Student: How does a nanobody grip a site where oily and aromatic side chains lie among acids and other polar groups?

Tutor: It has to cover the oily surfaces without burying polar groups that have no partner. The site here is on a universal stress protein from Pelotomaculum sp. PtaB.Bin104. Structures are computed rather than measured, as is every verdict on whether binding strengthens, weakens or holds.

Student: These are the sequences, each numbered straight along its chain, with no antibody scheme.

Target: MYDKILVAFDNGNQSQKALDNAIKLARSLKSKISIVTSFNISDYTLSFGEVAVRKEIEDQTRSHIEEILKSAAEKVAQEGIEVNTEILYGTPGEAIAQYAKDKNVNLIVIGSNNRNAIGRMFLGSVSNYVVHHAQRPVLVIRE

Starting nanobody: QVQLVESGGGLVQPGRSLRLSCAASGYTGNPAYVAWYRQAPGKQRELVASIIGENFERYADSVKGRFTISRDNGKNTVYLQMNSLKPEDTAVYYCNVGSESYWGQGTQVTVSS

A model of the two together, with the target as the first chain:
Amino acid sequence: MYDKILVAFDNGNQSQKALDNAIKLARSLKSKISIVTSFNISDYTLSFGEVAVRKEIEDQTRSHIEEILKSAAEKVAQEGIEVNTEILYGTPGEAIAQYAKDKNVNLIVIGSNNRNAIGRMFLGSVSNYVVHHAQRPVLVIRE
Amino acid sequence: QVQLVESGGGLVQPGRSLRLSCAASGYTGNPAYVAWYRQAPGKQRELVASIIGENFERYADSVKGRFTISRDNGKNTVYLQMNSLKPEDTAVYYCNVGSESYWGQGTQVTVSS
């Protein structure tokens, strides 16, 4: 039934628990996992006025997140589960919901904790948006 | 003008802990990328830990499991919790927001047996 499970991941405590729950489900259901993060660097703006400085920060940010997603994917792969990772840009909740639709995801697993925020302004808003607007089943992990 | 002020350094014995703080001022917004570097006498500055947002932490191999970077969004402050300190951790510690143009004065950490 749930062949493709998407985990919305921000490396926070609740998204770690969401990943752990998704691993348990995927083992039982023989599902694949997509680990997806959305990061909007414009929410973390510093007005340095230098184009080169901004690009350096953006490149470091992307490389940094890619390493963390790789580590999370290795955890999934160690359980014998097929896994891929994706960094989405733009409005986080919309990007996640659209990705789930585009990839025909069967279940979205997401945390509800304020600590899964990439940026203060998006605390809780991402999970709230996904629950209300995703056209796929959503499992919200609470603690 | 951007200013970074590190604090919390000191002289401690091996195995003890210190918590460093970085206060930033002179700019608008929250920095996406914040990092701690250290520089021992006669050596080049090296990355110790970095964080993107609140949750995307990265550590140098030499400090993994001992050091924890964190931030307090409400206070625009970044911390480095340093546990199980070793003599090789002796250095001046600096915070940075992703630009070579802006460095603070640093804070001295000395771990002496």
């Amino acid at each position: 039934m749930y062949d493709k499970i998407l985990v919305a991941f921000d490396n926070g405590n609740q998204s770690q628990k969401a990943l752990d729950n998704a691993i348990k489900l995927a083992r039982s259901l023989k599902s694949k996992i997509s680990i997806v993060t959305s990061f909007n660097i414009s929410d973390y703006t510093l007005s340095f006025g230098e184009v080169a400085v901004r690009k350096e920060i953006e490149d470091q940010t992307r490389s940094h997140i890619e390493e963390i997603l790789k580590s999370a994917a290795e955890k999934v792969a160690q359980e014998g589960i097929e896994v891929n990772t994706e960094i989405l840009y733009g409005t986080p909740g919309e990007a996640i919901a659209q990705y789930a639709k585009d990839k025909n995801v069967n279940l979205i697993v997401i945390g509800s904790n304020n600590r899964n925020a990439i940026g203060r302004m998006f605390l809780g808003s991402v999970s709230n948006y996904v629950v209300h607007h995703a056209q796929r089943p959503v499992l919200v992990i609470r603690e | 003008q951007v200013q970074l002020v590190e604090s919390g350094g000191g002289l401690v014995q091996p195995g003890r802990s210190l918590r460093l703080s970085c206060a930033a001022s002179g700019y608008t917004g929250n920095p996406a990328y914040v990092a701690w570097y250290r520089q021992a006498p006669g050596k080049q500055r090296e990355l110790v830990a970095s964080i993107i947002g609140e949750n995307f932490e990265r550590y140098a191999d030499s400090v993994k499991g001992r050091f924890t970077i964190s931030r307090d969004n409400g206070k625009n402050t970044v911390y480095l919790q340093m546990n199980s300190l070793k003599p090789e951790d002796t250095a001046v510690y600096y915070c940075n927001v992703g630009s070579e143009s802006y460095w603070g004065q640093g804070t001295q950490v000395t771990v002496s047996s």

Each variant is built on the running best and compared with it. What do the nanobody mutations p.Tyr33Ser in CDR1 and p.Gly98Ile in CDR3 do?

Tutor: Predicted affinity is essentially unchanged. One removes a ring and the other adds bulk, but neither the start nor this variant has a reliable placement on the target, so there are no contacts to compare. The start remains the running best.

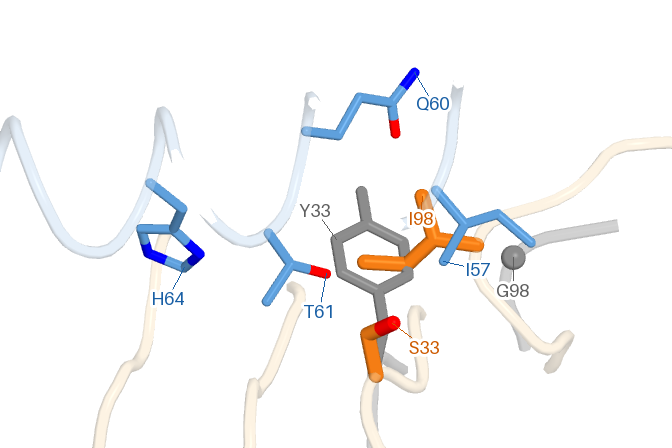
The site of p.Tyr33Ser and p.Gly98Ile near target Ile57, Gln60, Thr61 and His64, with old side chains gray, new ones orange and target residues blue. Each close-up shows one of several predicted models, with close polar atoms joined by dashes; the text counts only contacts that most of the models share.

Student: What about p.Tyr33Trp with p.Glu54Tyr in CDR2?

Tutor: Predicted affinity falls, and the pair is dropped. Both add aromatic surface, but the binding geometry stays uncertain, so contacts cannot explain the decline.

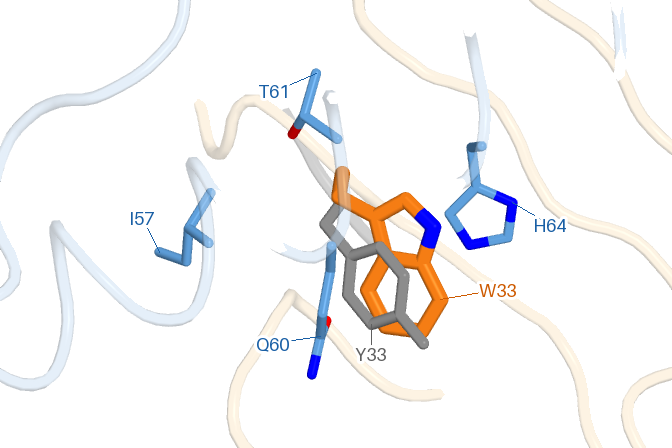
The p.Tyr33Trp mutation with target Ile57, Gln60, Thr61 and His64.

Student: And p.Glu57Thr with p.Arg58Lys, both in CDR2?

Tutor: Predicted affinity rises, making this the running best. A credible pose appears, in which Lys58 lies against target His64 and forms a salt bridge with target Glu67, while Thr57 only grazes target Asn11 and Ile68. Shedding a negative charge may also help near this acidic surface, but the two effects cannot be separated.

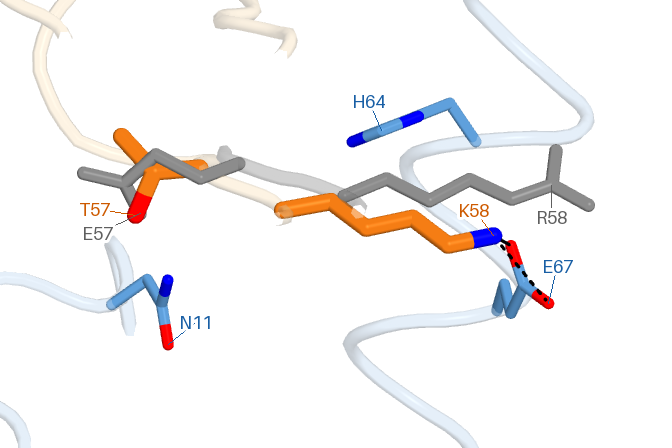
The p.Arg58Lys and p.Glu57Thr mutations with target Asn11, His64 and Glu67.

Student: What happens with p.Gly53Val in CDR2?

Tutor: There is a large decrease in predicted affinity. Gly53 just brushes target Phe39 and Tyr44, and with valine no dependable pose remains. Perhaps a branched side chain has no room, or the loop needs a backbone shape that glycine adopts more easily. Glycine stays.

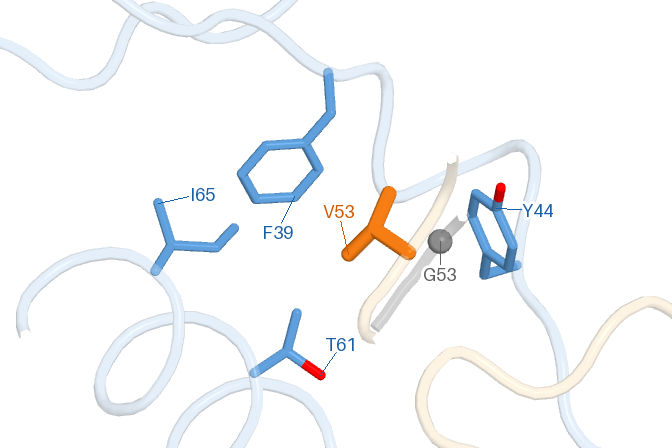
The p.Gly53Val mutation with target Phe39, Tyr44, Thr61 and Ile65.

Student: How about p.Pro31Tyr in CDR1 with p.Val97Ile in CDR3?

Tutor: Predicted affinity increases sharply, and both are carried forward. The old residues each rested on target Leu46; now Tyr31 meets target Phe39 and Ile97 meets target Ile57. The binder's Tyr27 also settles against target Tyr44, and its Phe56 gains a backbone hydrogen bond to target His64. The larger side chains plausibly cover the hydrophobic surface better, though the credit belongs to the pair.

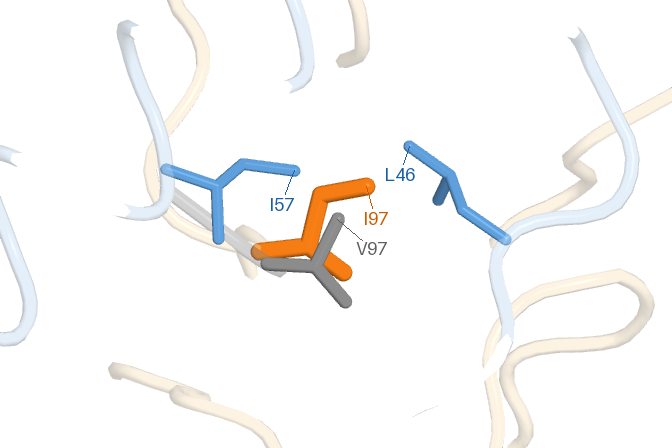
The p.Val97Ile mutation with target Leu46 and Ile57.

Student: What of p.Asn55Tyr in CDR2 with p.Glu100Lys in CDR3?

Tutor: Predicted affinity falls steeply, so neither is kept. Tyr55 preserves the asparagine's contacts with target Asn11 and Gly12 and adds target Asp10. Lys100, however, loses the backbone hydrogen bond that Glu100 made to target Glu56, despite the seemingly attractive charge. Elsewhere the binder gains some packing, but Tyr27 leaves target Tyr44 and Ser50 loses its hydrogen bond to target His64. Those losses may outweigh the gains.

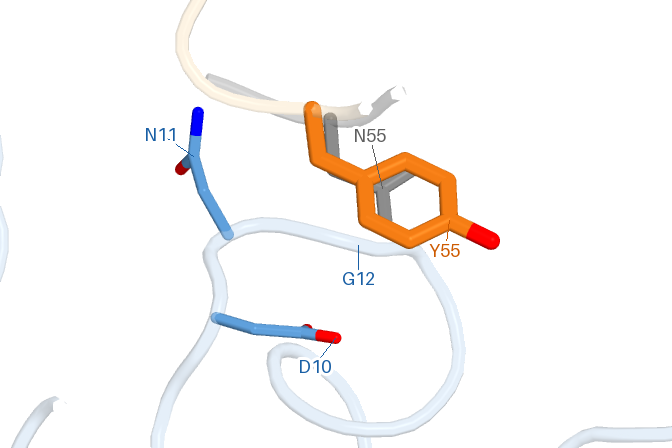
The p.Asn55Tyr mutation with target Asp10, Asn11 and Gly12.

Student: Suppose p.Tyr31Pro is combined with p.Ser99Gly in CDR3?

Tutor: That decreases predicted affinity greatly and is discarded. Proline gives up the tyrosine's packing with target Phe39 and only skims target Tyr44. Glycine lacks the hydroxyl of Ser99, and the hydrogen bond to target Glu56 goes. The binder's Tyr27, Ser50 and Phe56 lose interactions too, suggesting a widespread loosening.

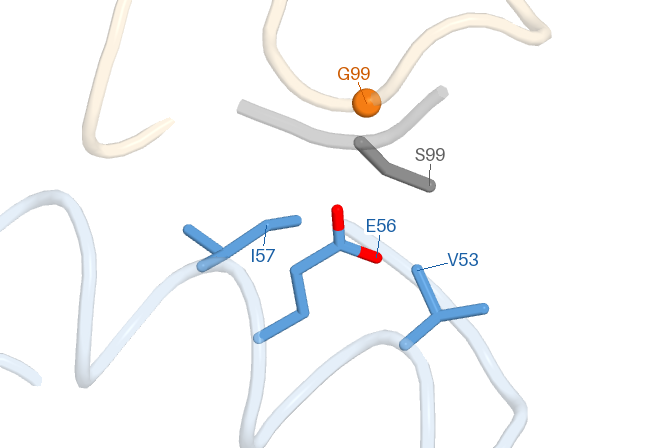
The p.Ser99Gly mutation with target Val53, Glu56 and Ile57.

Student: And p.Tyr27Asp alone, in CDR1?

Tutor: Predicted affinity falls a long way. Tyr27 nestles against target Tyr44, Leu46 and Ile57, whereas aspartate hardly reaches target Phe48. The pose shifts, giving CDR1 new contacts with target Tyr44 and Thr45 but costing Phe56 its bond to target His64. A short, charged side chain is probably a poor substitute for a ring on this oily patch, and tyrosine stays.

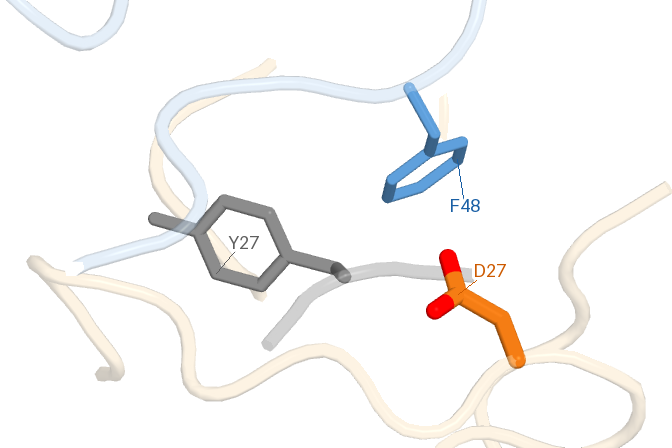
The p.Tyr27Asp mutation with target Phe48, the old binder laid onto the new pose.

Student: What about p.Tyr31Arg with p.Gly98His?

Tutor: Predicted affinity decreases heavily, and the running best stands. Tyr31 lay against target Phe39, and Gly98 lightly touched target Glu56, Ile57 and Gln60. The variant cannot be placed reliably, so losing the tyrosine and crowding the glycine's spot are both only possible causes.

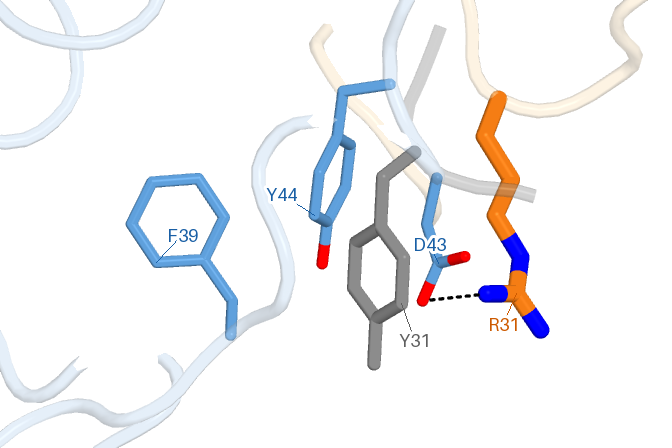
The p.Tyr31Arg mutation with target Phe39, Asp43 and Tyr44.

Student: And p.Tyr31Asp with p.Ser50Asn in CDR2?

Tutor: The fall in predicted affinity is large, and both are dropped. Asp31 still touches target Phe39 and gains a backbone hydrogen bond to target Tyr44, but it sits close to target Asp43, where like charges may repel. Asn50 keeps the serine's hydrogen bond to target His64 and adds packing, so its contacts show no obvious fault.

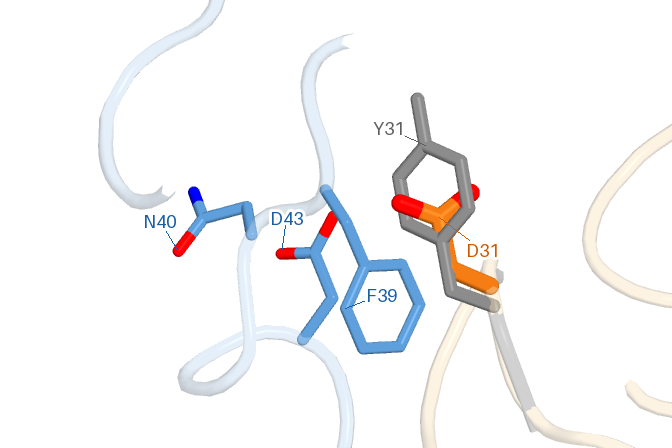
The p.Tyr31Asp mutation with target Phe39, Asn40 and Asp43.

Student: What does p.Ile52Val in CDR2 do?

Tutor: Predicted affinity increases, and this becomes the running best. Valine is one carbon smaller yet touches the same target residues: Phe39, Thr61, His64 and Ile65. In CDR1, Tyr27 moves from target Tyr44 to Thr45, while Asn30 takes up target Tyr44 and forms a hydrogen bond with target Thr45, backbone to backbone. The smaller side chain may let the binder seat more comfortably.

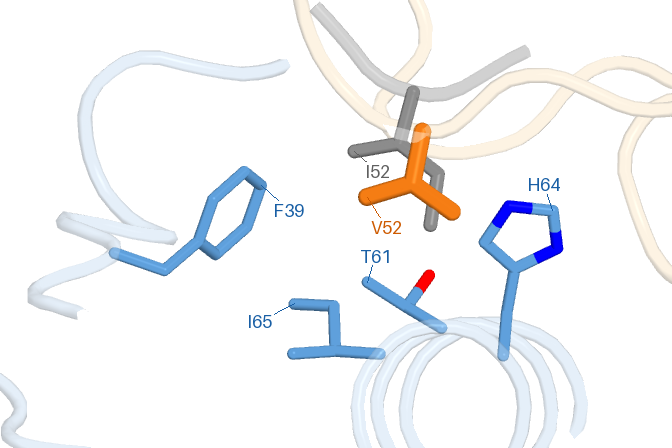
The p.Ile52Val mutation with target Phe39, Thr61, His64 and Ile65.

Student: How about p.Phe56Leu in CDR2 with p.Gly98Glu?

Tutor: Predicted affinity falls sharply, so neither stays. Phe56 spans target Asp10, Asn11, Thr37, Ile65 and Ile68. Leucine keeps the isoleucines and picks up target Phe39, but loses the rest, along with the backbone bond to target His64. Glu98 bonds to the backbone of target Ser47, yet the binder's Val2, Tyr31 and Ile97, which in the running best gather around target Phe48, all lose it. Either disturbance could be costly.

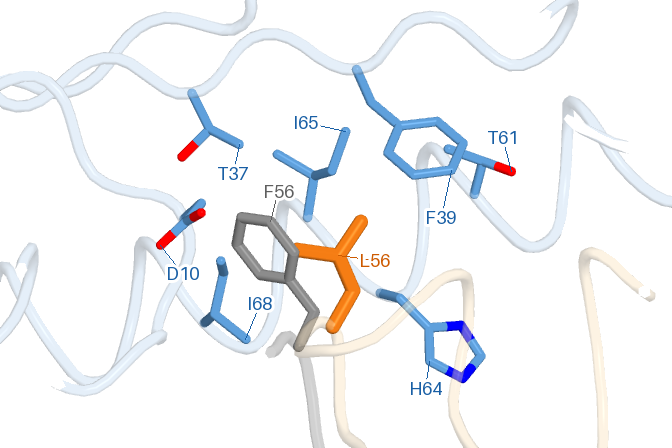
The p.Phe56Leu mutation with target Asp10, Thr37, Phe39, His64, Ile65 and Ile68.

Student: And p.Tyr27Phe with p.Gly98Asp?

Tutor: Predicted affinity decreases greatly, and the pair is set aside. Without the hydroxyl, Phe27 loses the hydrogen bond to target Thr45 and scarcely touches it. Asp98 presses a charge against oily target Ile57, near acidic Glu56, which is probably unfavorable. The binder's Tyr31 and Ile97 also lose target Phe48, and its Ser99 loses the bond to target Glu56.

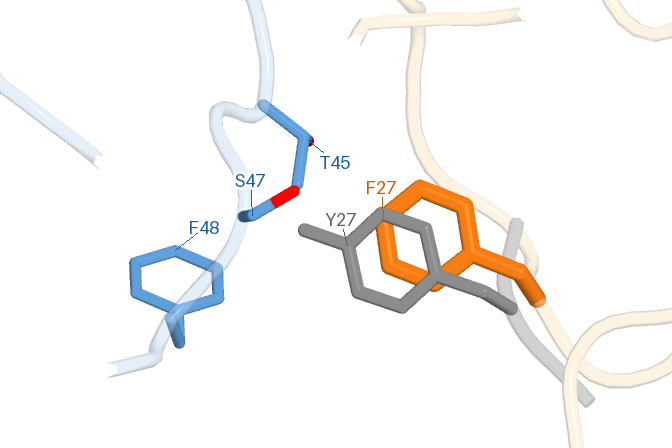
The p.Tyr27Phe mutation with target Thr45, Ser47 and Phe48.

Student: What happens with p.Ser50Leu alone?

Tutor: Predicted affinity falls steeply. Serine hydrogen-bonds to target His64, which leucine's bulkier, nonpolar side chain cannot do, and no trustworthy pose is found. Since the asparagine variant kept that bond and still fared poorly, size may matter as well as polarity. Serine stays.

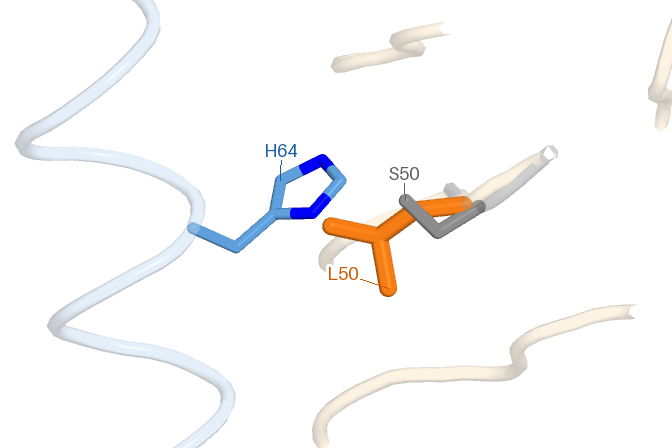
The p.Ser50Leu mutation with target His64, the variant laid onto the earlier design's pose.

Student: What about p.Phe56Val with p.Thr57Leu?

Tutor: A large decrease in predicted affinity rules that pair out. The binder can no longer be placed with confidence. Thr57 made only glancing contacts, whereas Phe56 reached from the target's Asp10 loop to its Ile68 helix, so shrinking the phenylalanine is the likelier cause, though it is not isolated.

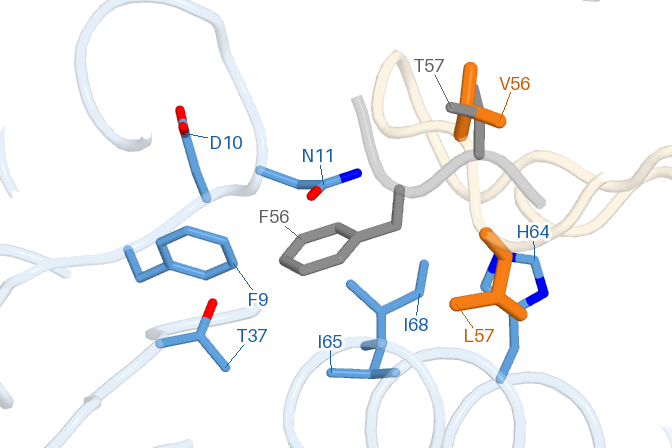
The p.Phe56Val and p.Thr57Leu mutations with target Asp10, Asn11, Thr37, His64, Ile65 and Ile68, the variant laid onto the earlier design's pose.

Student: And p.Tyr27Ser with p.Gly53Val?

Tutor: Predicted affinity falls far below that of the running best, which stands. No reliable pose emerges. Serine may be too short to reproduce the tyrosine's hold on target Thr45, but valine at 53 was already damaging alone and could account for the result.

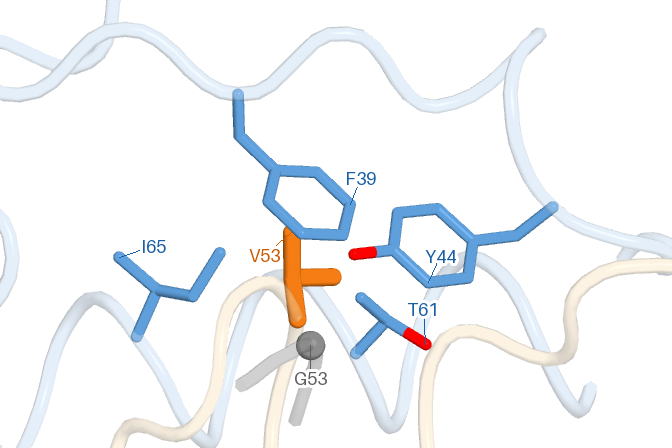
The p.Gly53Val mutation with target Phe39, Tyr44, Thr61 and Ile65, the variant laid onto the earlier design's pose.

Student: How does p.Ser50Gly fare with p.Ser101Asn in CDR3?

Tutor: Predicted affinity decreases sharply, and neither is retained. Gly50 loses the hydrogen bond to target His64, the pose shifts, and the binder's Lys58 comes away from target Ile68. Residue 101 only grazes target Val53 either way, so the missing hydroxyl at 50 seems the more plausible cause.

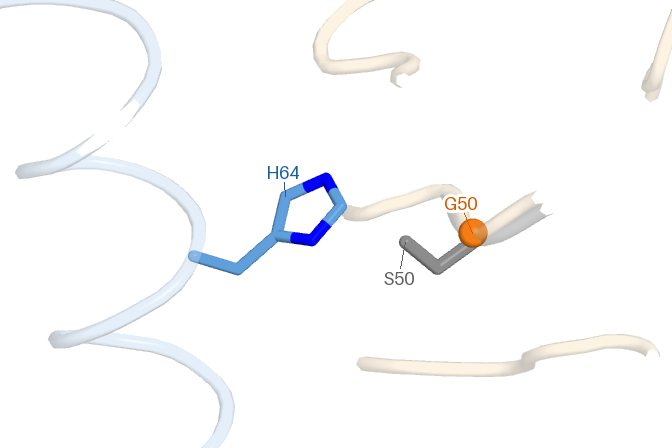
The p.Ser50Gly mutation with target His64.

Student: And p.Asn30Ser in CDR1 with p.Ser99Gly?

Tutor: Predicted affinity falls, so these are dropped too. Ser30 keeps the backbone bond with target Thr45 but loses the asparagine's packing against target Tyr44. Gly99 trades the hydrogen bond to target Glu56 for a backbone bond to target Gln60, and the binder's Ile97 loses target Phe48. The new bond apparently does not make up for those losses.

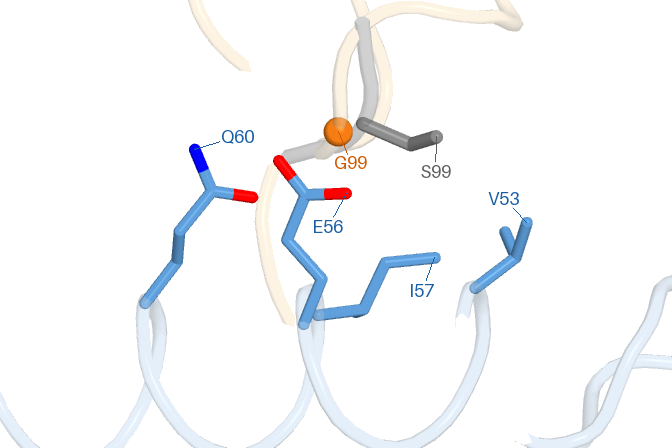
The p.Ser99Gly mutation with target Val53, Glu56, Ile57 and Gln60.

Student: Which design is best overall?

Tutor: The one carrying p.Pro31Tyr, p.Ile52Val, p.Glu57Thr, p.Arg58Lys and p.Val97Ile. Its predicted affinity is far above the start's, and its interface is modelled with confidence.

Final nanobody: QVQLVESGGGLVQPGRSLRLSCAASGYTGNYAYVAWYRQAPGKQRELVASIVGENFTKYADSVKGRFTISRDNGKNTVYLQMNSLKPEDTAVYYCNIGSESYWGQGTQVTVSS

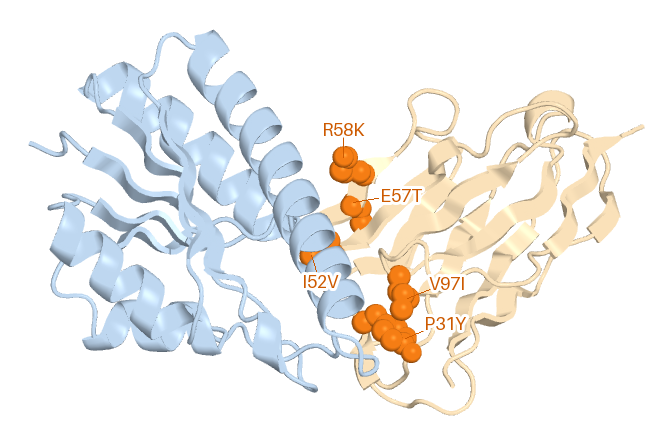
The whole final complex, with the target pale blue, the binder pale orange and side chains that differ from the start as orange spheres.

Student: So what does this target want from a binder?

Tutor: The predictions favor a CDR2 fitted closely around the target's His64 helix. That means a compact hydrophobic Val52 against target Phe39 and Ile65, a broad aromatic Phe56 reaching target Thr37 and Ile68, a small polar Ser50 bonding to target His64, and a positive Lys58 pairing with target Glu67.

On the neighboring loop, they favor the binder's Tyr27 and Asn30 holding target Thr45 and Tyr44, while its Tyr31 and Ile97 join Val2 and Tyr102 around target Phe48. Binder Ser99 and the backbone of Glu100 supply hydrogen bonds to target Glu56.

They disfavor valine in place of the binder's Gly53, an acid at 27 and leucine at 50. With less certainty, since these mutations came in pairs, they also argue against charge at 31, a smaller residue at 56, glycine at 99, and bulky polar or charged side chains at 98.